Researcher: The target is Hemerythrin, from bacteria.
Target sequence: MAEADIAVLDVRSMPPAVRHGNIFARFESLQSGEHFVLVNDHDPKPLYYQFAAEQAGRFSWTYLEEGPEVWRVRIGRSA
Starting nanobody: QVQLQESGGGLVQPGGSLRLSCAASGTTFKDNTVGWYRQAPGKERELVASIFVYGDTKYAESVEGRFTISRDNVKNTLYLQMNSLKPEDTAMYYCRDLSRGSWGQGTQVTVSS

Folding the sequences together gives this model.
């Protein structure tokens, strides 16, 4: 199966009010070494800063696609 | 505004089954990540099971194979089917809308011989 079809969380059609909650819920469900791919309609840089503040040393962040219309970030749990 | 109402708890013998329900208002489970947590006396609250926006599920290792989370988006209701219950499953069980951070009031499950 394609990586984009498995473990993908596409938030573009979600109400803004639930996007961050859904993203952190997915992250909290990961075991060490697991990841998911976030698909967003803009650079999720504010989300990165929230991960850096709250999950320091426990996450990984890899841009897979950097816009301008579609942004894909692999977010993983390292510990 | 968000209200989560659990039901279905009770006293049951080891090996028995219970089905918990959580009715929601002020939120729509269809677009949300939702789950069940539990807290045993003297322990921290722990995630039991969750169901994500696309329907995939995750379970705590201690309950996998025995518990099944499901939801009915028409009734806006979350369920937890608990089979093969053990005394260590005794806890207050909470429904949570993880997307909004909202909690229900809890329903007590007691597994005792």
């Amino acid at each position: 199966m394609a990586e984009a079809d498995i473990a993908v969380l596409d938030v573009r059609s979600m109400p803004p009010a639930v996007r961050h909650g859904n993203i952190f819920a997915r992250f909290e469900s990961l075991q060490s070494g697991e990841h998911f791919v976030l698909v967003n309609d803009h650079d999720p840089k504010p989300l990165y800063y929230q991960f850096a503040a709250e999950q320091a040393g426990r996450f990984s962040w890899t841009y897979l696609e950097e816009g301008p219309e579609v942004w894909r970030v692999r977010i993983g749990r390292s510990a | 505004q968000v209200q989560l109402q659990e039901s279905g708890g009770g006293l049951v013998q080891p090996g028995g089954s219970l089905r918990l329900s959580c009715a929601a208002s002020g939120t729509t489970f269809k677009d949300n990540t939702v789950g069940w947590y539990r807290q045993a006396p003297g322990k921290e609250r722990e995630l039991v099971a969750s169901i994500f926006v696309y329907g995939d599920t995750k379970y705590a290792e201690s309950v996998e194979g025995r518990f099944t989370i499901s939801r009915d988006n028409v009734k806006n209701t979350l369920y937890l089917q608990m089979n093969s219950l053990k005394p260590e499953d005794t806890a207050m069980y909470y429904c949570r809308d993880l997307s909004r951070g909202s909690w229900g009031q809890g329903t007590q499950v007691t597994v005792s011989s």
The structures and the binding changes discussed here are a computational model's predictions; none of them was observed in an experiment.

Researcher: Round 1 is S99L, in CDR3. After this mutation, is predicted binding to the target going down?

Modeller: Yes, it is predicted to go down, so the start remains the incumbent. Numbering simply runs along each chain. The binder's Ser99 hydrogen-bonds to target Asn22. Leu99 has no reliable modelled position, but its side chain cannot hydrogen-bond, which probably costs that contact.

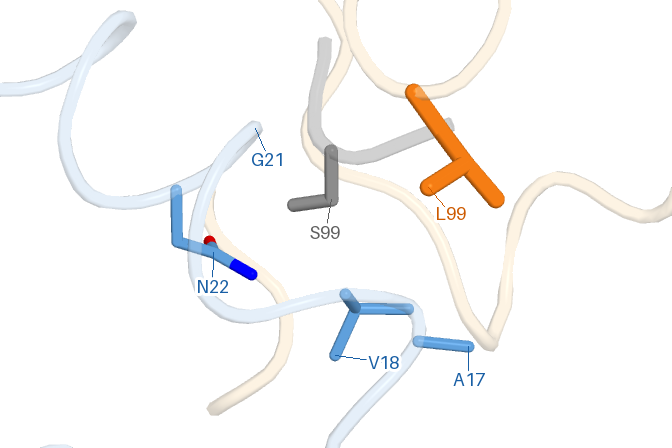
S99L in close-up: old side chain gray, new one orange, target residues Ala17, Val18, Gly21 and Asn22 blue. Here and below, any dashes link polar atoms that lie close in one sampled model; the text counts only contacts that most of the models share.

Researcher: Round 2 is D56E, in CDR2. Is it deleterious to binding of the target?

Modeller: Yes, the model expects it to be deleterious, and the incumbent stays. Asp56 forms a salt bridge with target Arg26. Glu56 keeps the negative charge but is longer, and perhaps fits less well against that arginine. Its own pose is too uncertain to confirm this.

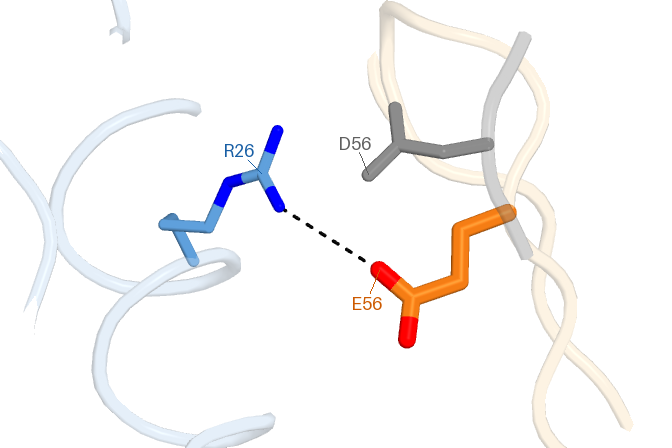
D56E in close-up, with target residue Arg26.

Researcher: Round 3 joins D31G/Y54F/R100A, one mutation in each CDR. Does the variant hold on to the target more tightly?

Modeller: Seemingly not; its predicted grip loosens, and none of the three is kept. Asp31 packs against target Pro15, and its backbone hydrogen-bonds to Asn22. Tyr54 packs on Leu9, and its side chain hydrogen-bonds to the backbone of Asp10. Arg100 has only slight contact with Ala17 and Val18. Phe54 lacks the hydroxyl needed for a hydrogen bond, a likely loss, but the round can't separate the three effects.

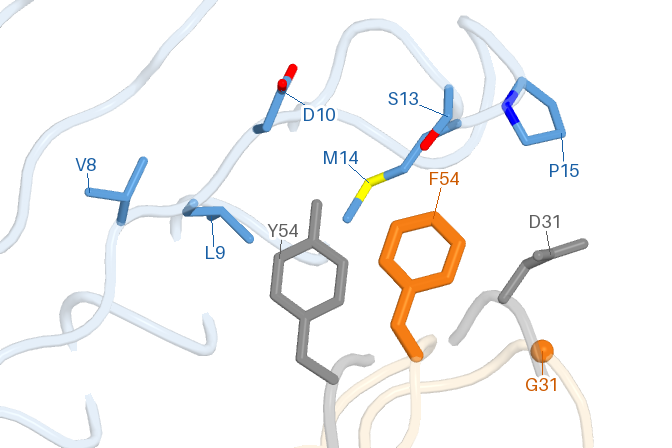
D31G and Y54F in close-up, with target residues Val8, Leu9, Asp10, Ser13, Met14 and Pro15.

Researcher: Round 4 is T33Y, in CDR1. Does predicted binding go down with it?

Modeller: It does go down in the prediction, and Thr33 stays. Thr33 packs on target Ala25 and hydrogen-bonds to Asn22 through both its side chain and its backbone. Tyrosine is much bulkier and may not fit there, though the model gives no dependable view of it.

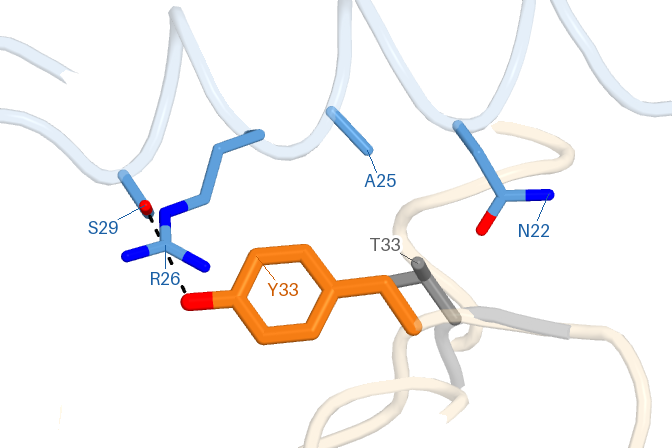
T33Y in close-up, with target residues Asn22, Ala25, Arg26 and Ser29.

Researcher: Round 5 is G101R, in CDR3. Is this one deleterious?

Modeller: No; it is predicted to be advantageous, and G101R joins the incumbent. Gly101 has no steady contact with the target, while Arg101 forms a salt bridge with target Glu54. Opposite charges meeting there plausibly help. Elsewhere, the binder's Tyr37 gains a hydrogen bond to Glu28, and Leu98 now packs on Glu28 too.

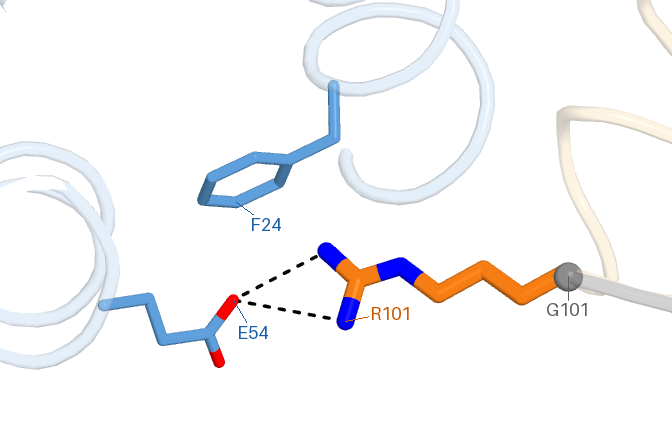
G101R in close-up, the old binder laid onto the new pose, with target residues Phe24 and Glu54.

Researcher: Round 6 is S50W/F52Y/S99A: two mutations in CDR2, one in CDR3. Does this variant grip the target more tightly?

Modeller: Seemingly not; its predicted grip loosens greatly, and the incumbent is unchanged. Ser50 only grazes target Ser29. Phe52 packs on Arg26 and Ser29, while Ser99 packs on Gly21 and hydrogen-bonds to Asn22. Alanine cannot make that side-chain bond, which may contribute, but the share of each mutation is unknown and the new contacts are unclear.

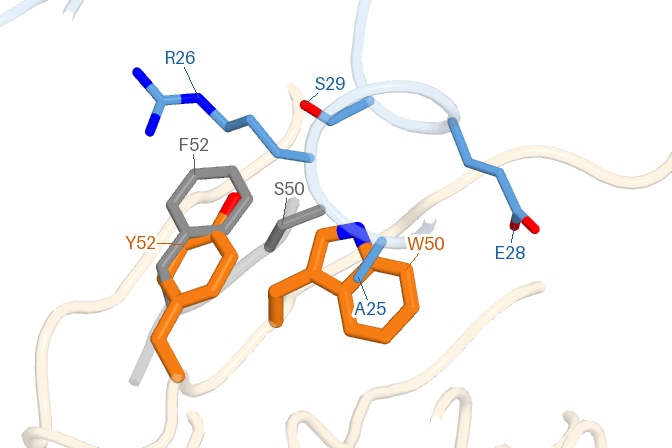
S50W and F52Y in close-up, with target residues Ala25, Arg26, Glu28 and Ser29.

Researcher: Round 7 is R96H, in CDR3. Is predicted binding going down?

Modeller: Yes, and by a large margin, so Arg96 stays. It forms a salt bridge with target Glu28. Histidine is shorter and often uncharged, so it probably makes a poorer partner for that glutamate, although its modelled placement can't be trusted.

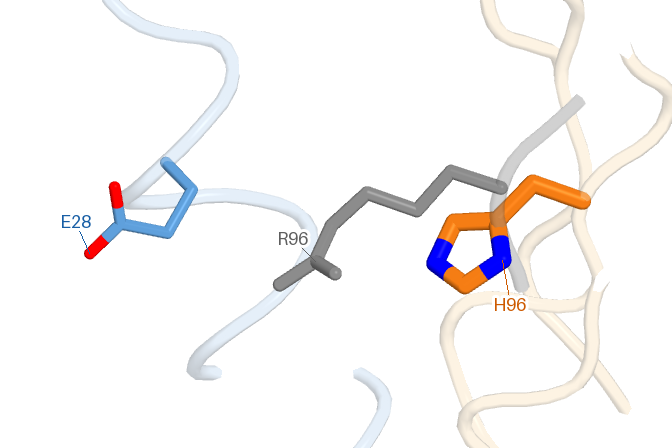
R96H in close-up, with target residue Glu28.

Researcher: Round 8 is D31L/V34M/D56E: two mutations in CDR1, and D56E again in CDR2. Is the set deleterious?

Modeller: No; the set is predicted to be advantageous, and all three are carried forward. Leu31 keeps the backbone hydrogen bond to target Asn22 and now packs on Val18, a sensible pairing of greasy side chains. Residue 34 has no steady target contact before or after. Glu56 gives up the salt bridge with Arg26 and packs on Asp5 and Ile6 instead. D56E did worse alone in the starting design, so the gain may come from its companions or from the changed background; this round can't say which.

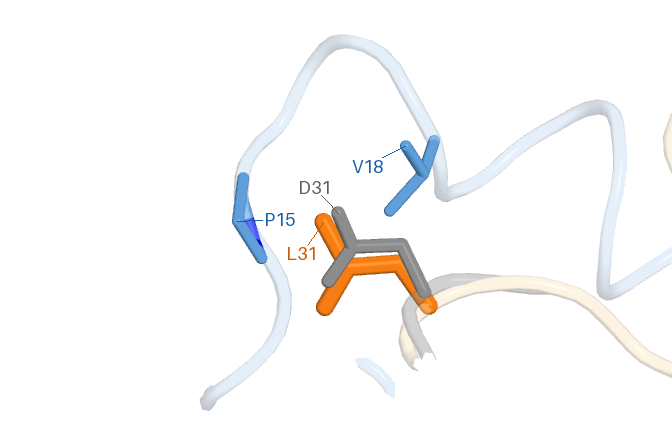
D31L in close-up, with target residues Pro15 and Val18.

Researcher: Round 9 is E56L/R96T/S99V, in CDR2 and CDR3. Does the variant hold on more tightly?

Modeller: Seemingly not; the model has it gripping far less well, and all three are dropped. Glu56 packs on target Asp5 and Ile6, Arg96 pairs with Glu28, and Ser99 bonds to Asn22. Neither threonine nor valine can replace the charge or the side-chain hydrogen bond, respectively. That may explain much of the drop, but the mutations came together and their new contacts are unresolved.

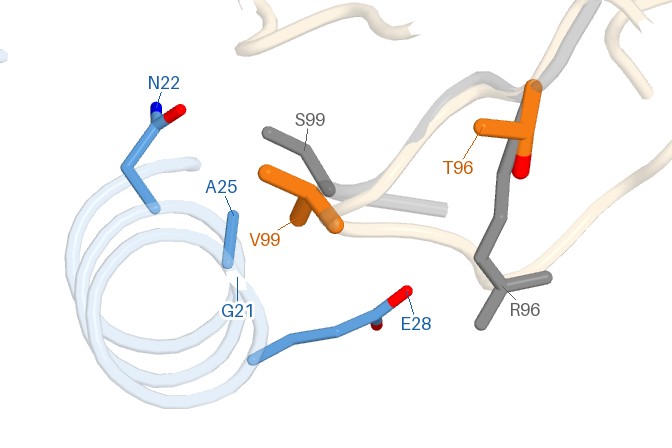
R96T and S99V in close-up, the variant laid onto the earlier design's pose, with target residues Gly21, Asn22, Ala25 and Glu28.

Researcher: Round 10 is F52L/R96Y/R101S, again in CDR2 and CDR3. Does predicted binding go down?

Modeller: It goes down sharply, and the incumbent stands. Phe52 packs on target Ile6, Arg26 and Ser29; Arg96 and Arg101 form salt bridges with Glu28 and Glu54. The variant removes both positive charges, a likely reason for the loss. What F52L does by itself remains hidden.

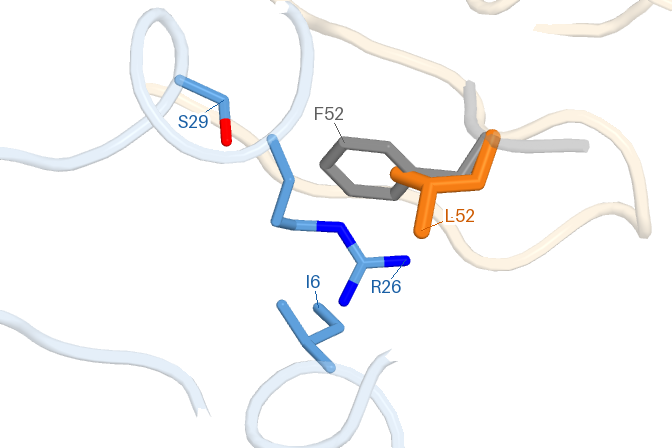
F52L in close-up, the variant laid onto the earlier design's pose, with target residues Ile6, Arg26 and Ser29.

Researcher: Round 11 is S50P, in CDR2. Is it deleterious to binding?

Modeller: No, the prediction calls it advantageous, and S50P is carried forward. Residue 50 only brushes target Ser29, both before and after. Nearby, Lys58 gains a side-chain hydrogen bond to the backbone of Ser29 but loses packing there, and Glu56 loses its packing on Asp5. These mixed changes don't clearly explain the gain; proline's rigidity may steady the loop.

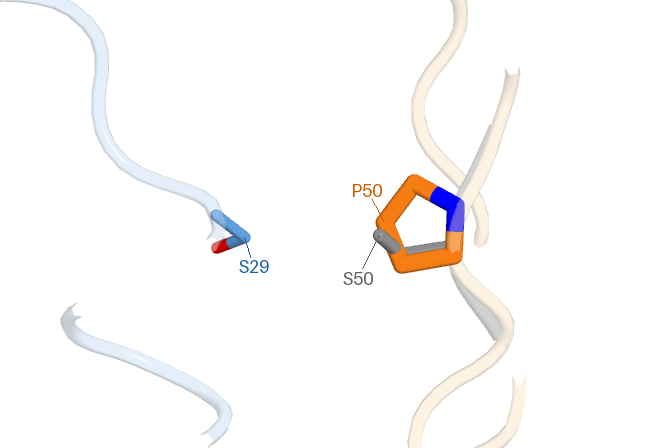
S50P in close-up, with target residue Ser29.

Researcher: Round 12 is P50T/S99R/R101Y, in CDR2 and CDR3. Does this variant hold the target more tightly?

Modeller: Seemingly not; a much weaker grip is predicted, and Pro50, Ser99 and Arg101 all stay. Pro50 touches Ser29 only lightly, but Ser99 packs on target Gly21 and bonds to Asn22, and Arg101 pairs with Glu54. Tyrosine has no positive charge to offer Glu54, which may hurt. The three effects can't be separated, and the variant's contacts are uncertain.

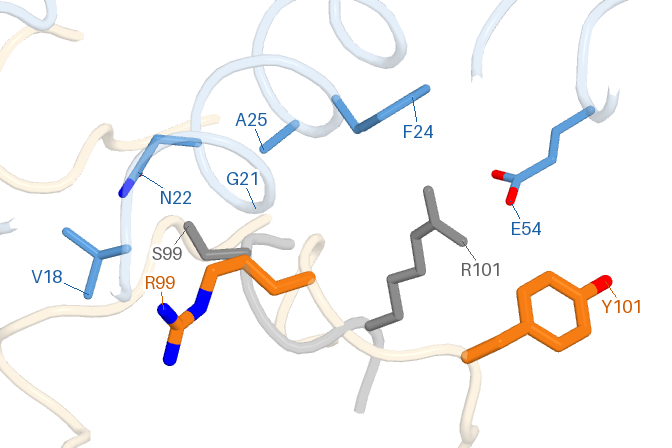
S99R and R101Y in close-up, with target residues Val18, Gly21, Asn22, Phe24, Ala25 and Glu54.

Researcher: Round 13 is E56R, in CDR2. After it, does predicted binding go down?

Modeller: Yes, by a lot, so Glu56 stays. Glu56 packs on target Ile6. Arg56 instead packs on Asp5 and forms a salt bridge with it, yet the variant still fares far worse. Leu98 also loses its packing on Glu28. One possible reason is that a positive charge is unwelcome near target Arg26, but the contacts don't settle it.

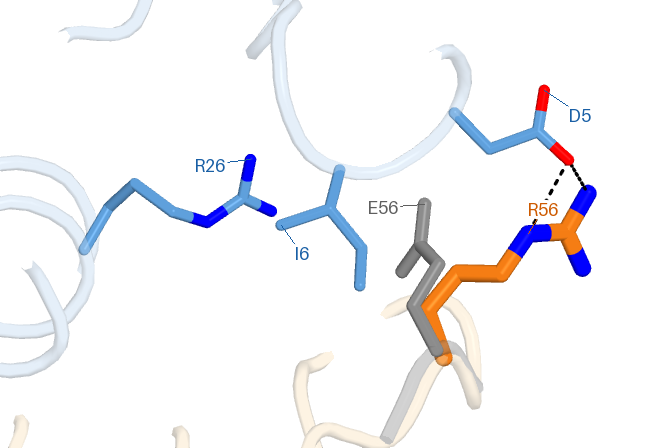
E56R in close-up, with target residues Asp5, Ile6 and Arg26.

Researcher: Round 14 is T33I, in CDR1. Is that deleterious?

Modeller: Yes, strongly so by the prediction, and Thr33 is retained. Ile33 packs on target Ala25 and Arg26, but both hydrogen bonds to Asn22 disappear. Isoleucine's side chain cannot form one, so lost polarity is a likely cause. Leu31 also leaves Val18, and Tyr54 loses its bonds to Asp10 and Ser13. New packing by Pro50 on Ser29 and Arg101 on Phe24 doesn't make up for this.

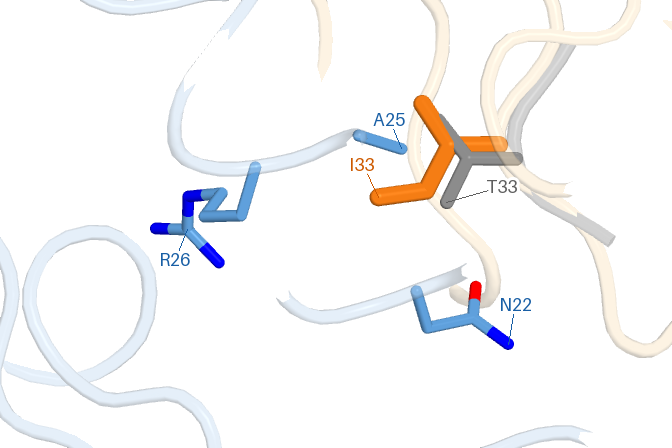
T33I in close-up, with target residues Asn22, Ala25 and Arg26.

Researcher: Round 15 is L98A, in CDR3. Does the variant hold on more tightly?

Modeller: Seemingly not; its modelled grip loosens, and Leu98 stays. Leu98 packs on target Ala25 and Glu28, whereas Ala98 reaches only Ala25. The smaller side chain probably covers too little surface, and a new contact between Val53 and Asn22 doesn't compensate.

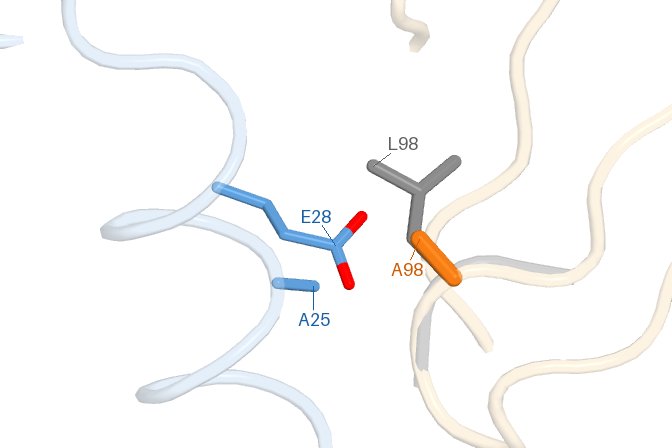
L98A in close-up, with target residues Ala25 and Glu28.

Researcher: Round 16 is Y54I, in CDR2. Is predicted binding going down?

Modeller: It is, and Tyr54 stays. Its side chain hydrogen-bonds to target Ser13 and to the backbone of Asp10, and it packs on Met14. Ile54 has no steady contact at all. Isoleucine has no hydroxyl, so the loss of those bonds is a reasonable explanation.

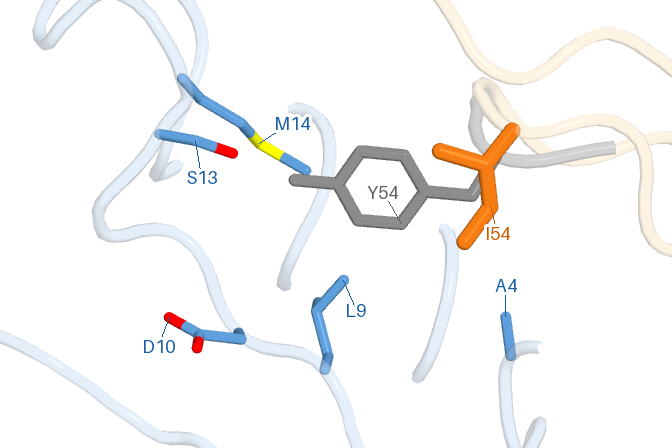
Y54I in close-up, with target residues Ala4, Leu9, Asp10, Ser13 and Met14.

Researcher: Round 17 is S99K, in CDR3. Is it deleterious?

Modeller: Yes, markedly so in the prediction, and Ser99 stays. Lys99 still packs on target Gly21 but loses the hydrogen bond to Asn22, and Leu98 comes away from Glu28. The long, charged side chain probably suits this spot less well than small, polar serine. Val53 gains packing on Met14, without rescuing the design.

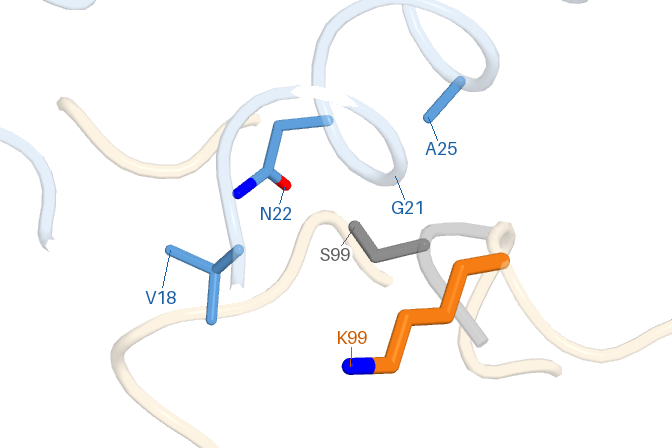
S99K in close-up, with target residues Val18, Gly21, Asn22 and Ala25.

Researcher: Round 18 is V53I/L98F/R101G, in CDR2 and CDR3. Does this variant hold on more tightly?

Modeller: Seemingly not; its predicted grip is far looser, and none of the three is adopted. Ile53 packs on target Met14, where Val53 merely skims Asn22. Phe98 trades Glu28 for Gly21 while keeping Ala25. Gly101 has no side chain to pair with Glu54, a likely cost. Leu31 also loses Val18 and its bond to Asn22, and Thr33 loses its backbone bond there. New packing by Leu47, Phe52 and Lys58 doesn't offset this, and the blame can't be divided.

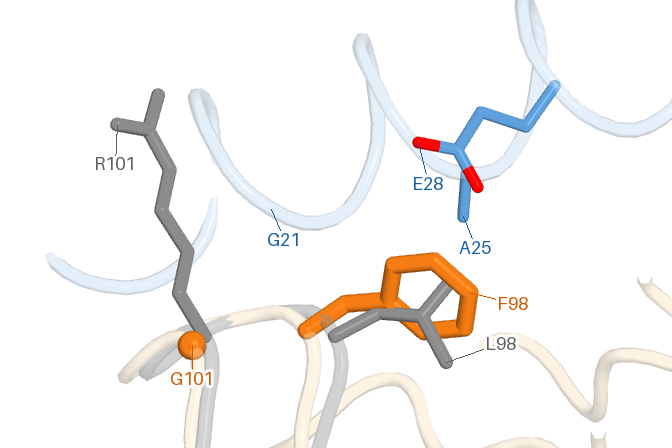
L98F and R101G in close-up, the old binder laid onto the new pose, with target residues Gly21, Ala25 and Glu28.

Researcher: Which design is the overall best, then?

Modeller: The one from round 11, carrying D31L/V34M/S50P/D56E/G101R. It is predicted to bind far better than the start.
Best design: QVQLQESGGGLVQPGGSLRLSCAASGTTFKLNTMGWYRQAPGKERELVAPIFVYGETKYAESVEGRFTISRDNVKNTLYLQMNSLKPEDTAMYYCRDLSRRSWGQGTQVTVSS

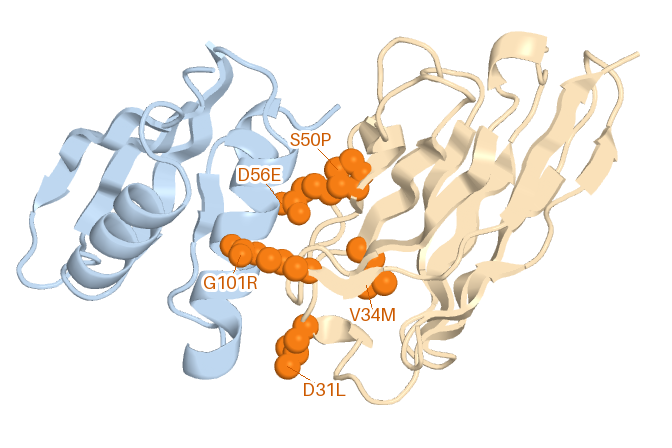
The whole final complex, target pale blue and binder pale orange, with the side chains that differ from the start as orange spheres.

Researcher: What does this target want from a binder?

Modeller: The predictions favor small, polar side chains facing target Asn22. Thr33 and Ser99 fill that role, and every replacement tried at either fares worse, whether greasy, bulky or charged, though some came in combinations.

They also favor positive charge opposite the target's glutamates: Arg96 for Glu28, Arg101 for Glu54, and Lys58 for Glu34, though Lys58 was never varied. R96H alone is costly; losing Arg101 was tested only alongside other changes.

Tyr54 should keep its hydroxyl for Asp10 and Ser13, and Leu98 its bulk against Ala25 and Glu28. Phe52 looks worth keeping, but its replacements were never tested alone. At position 31, a greasy leucine can pack on Val18, though its benefit isn't isolated.

Position 56 seems to prefer an acid. Arginine there is strongly disfavored, while the choice between Asp and Glu appears to depend on the rest of the design. Proline at 50 helps for reasons the contacts don't make clear.

What to avoid, then, is stripping polarity near Asn22, removing the arginines that face glutamates, or assuming that one new salt bridge guarantees a better design.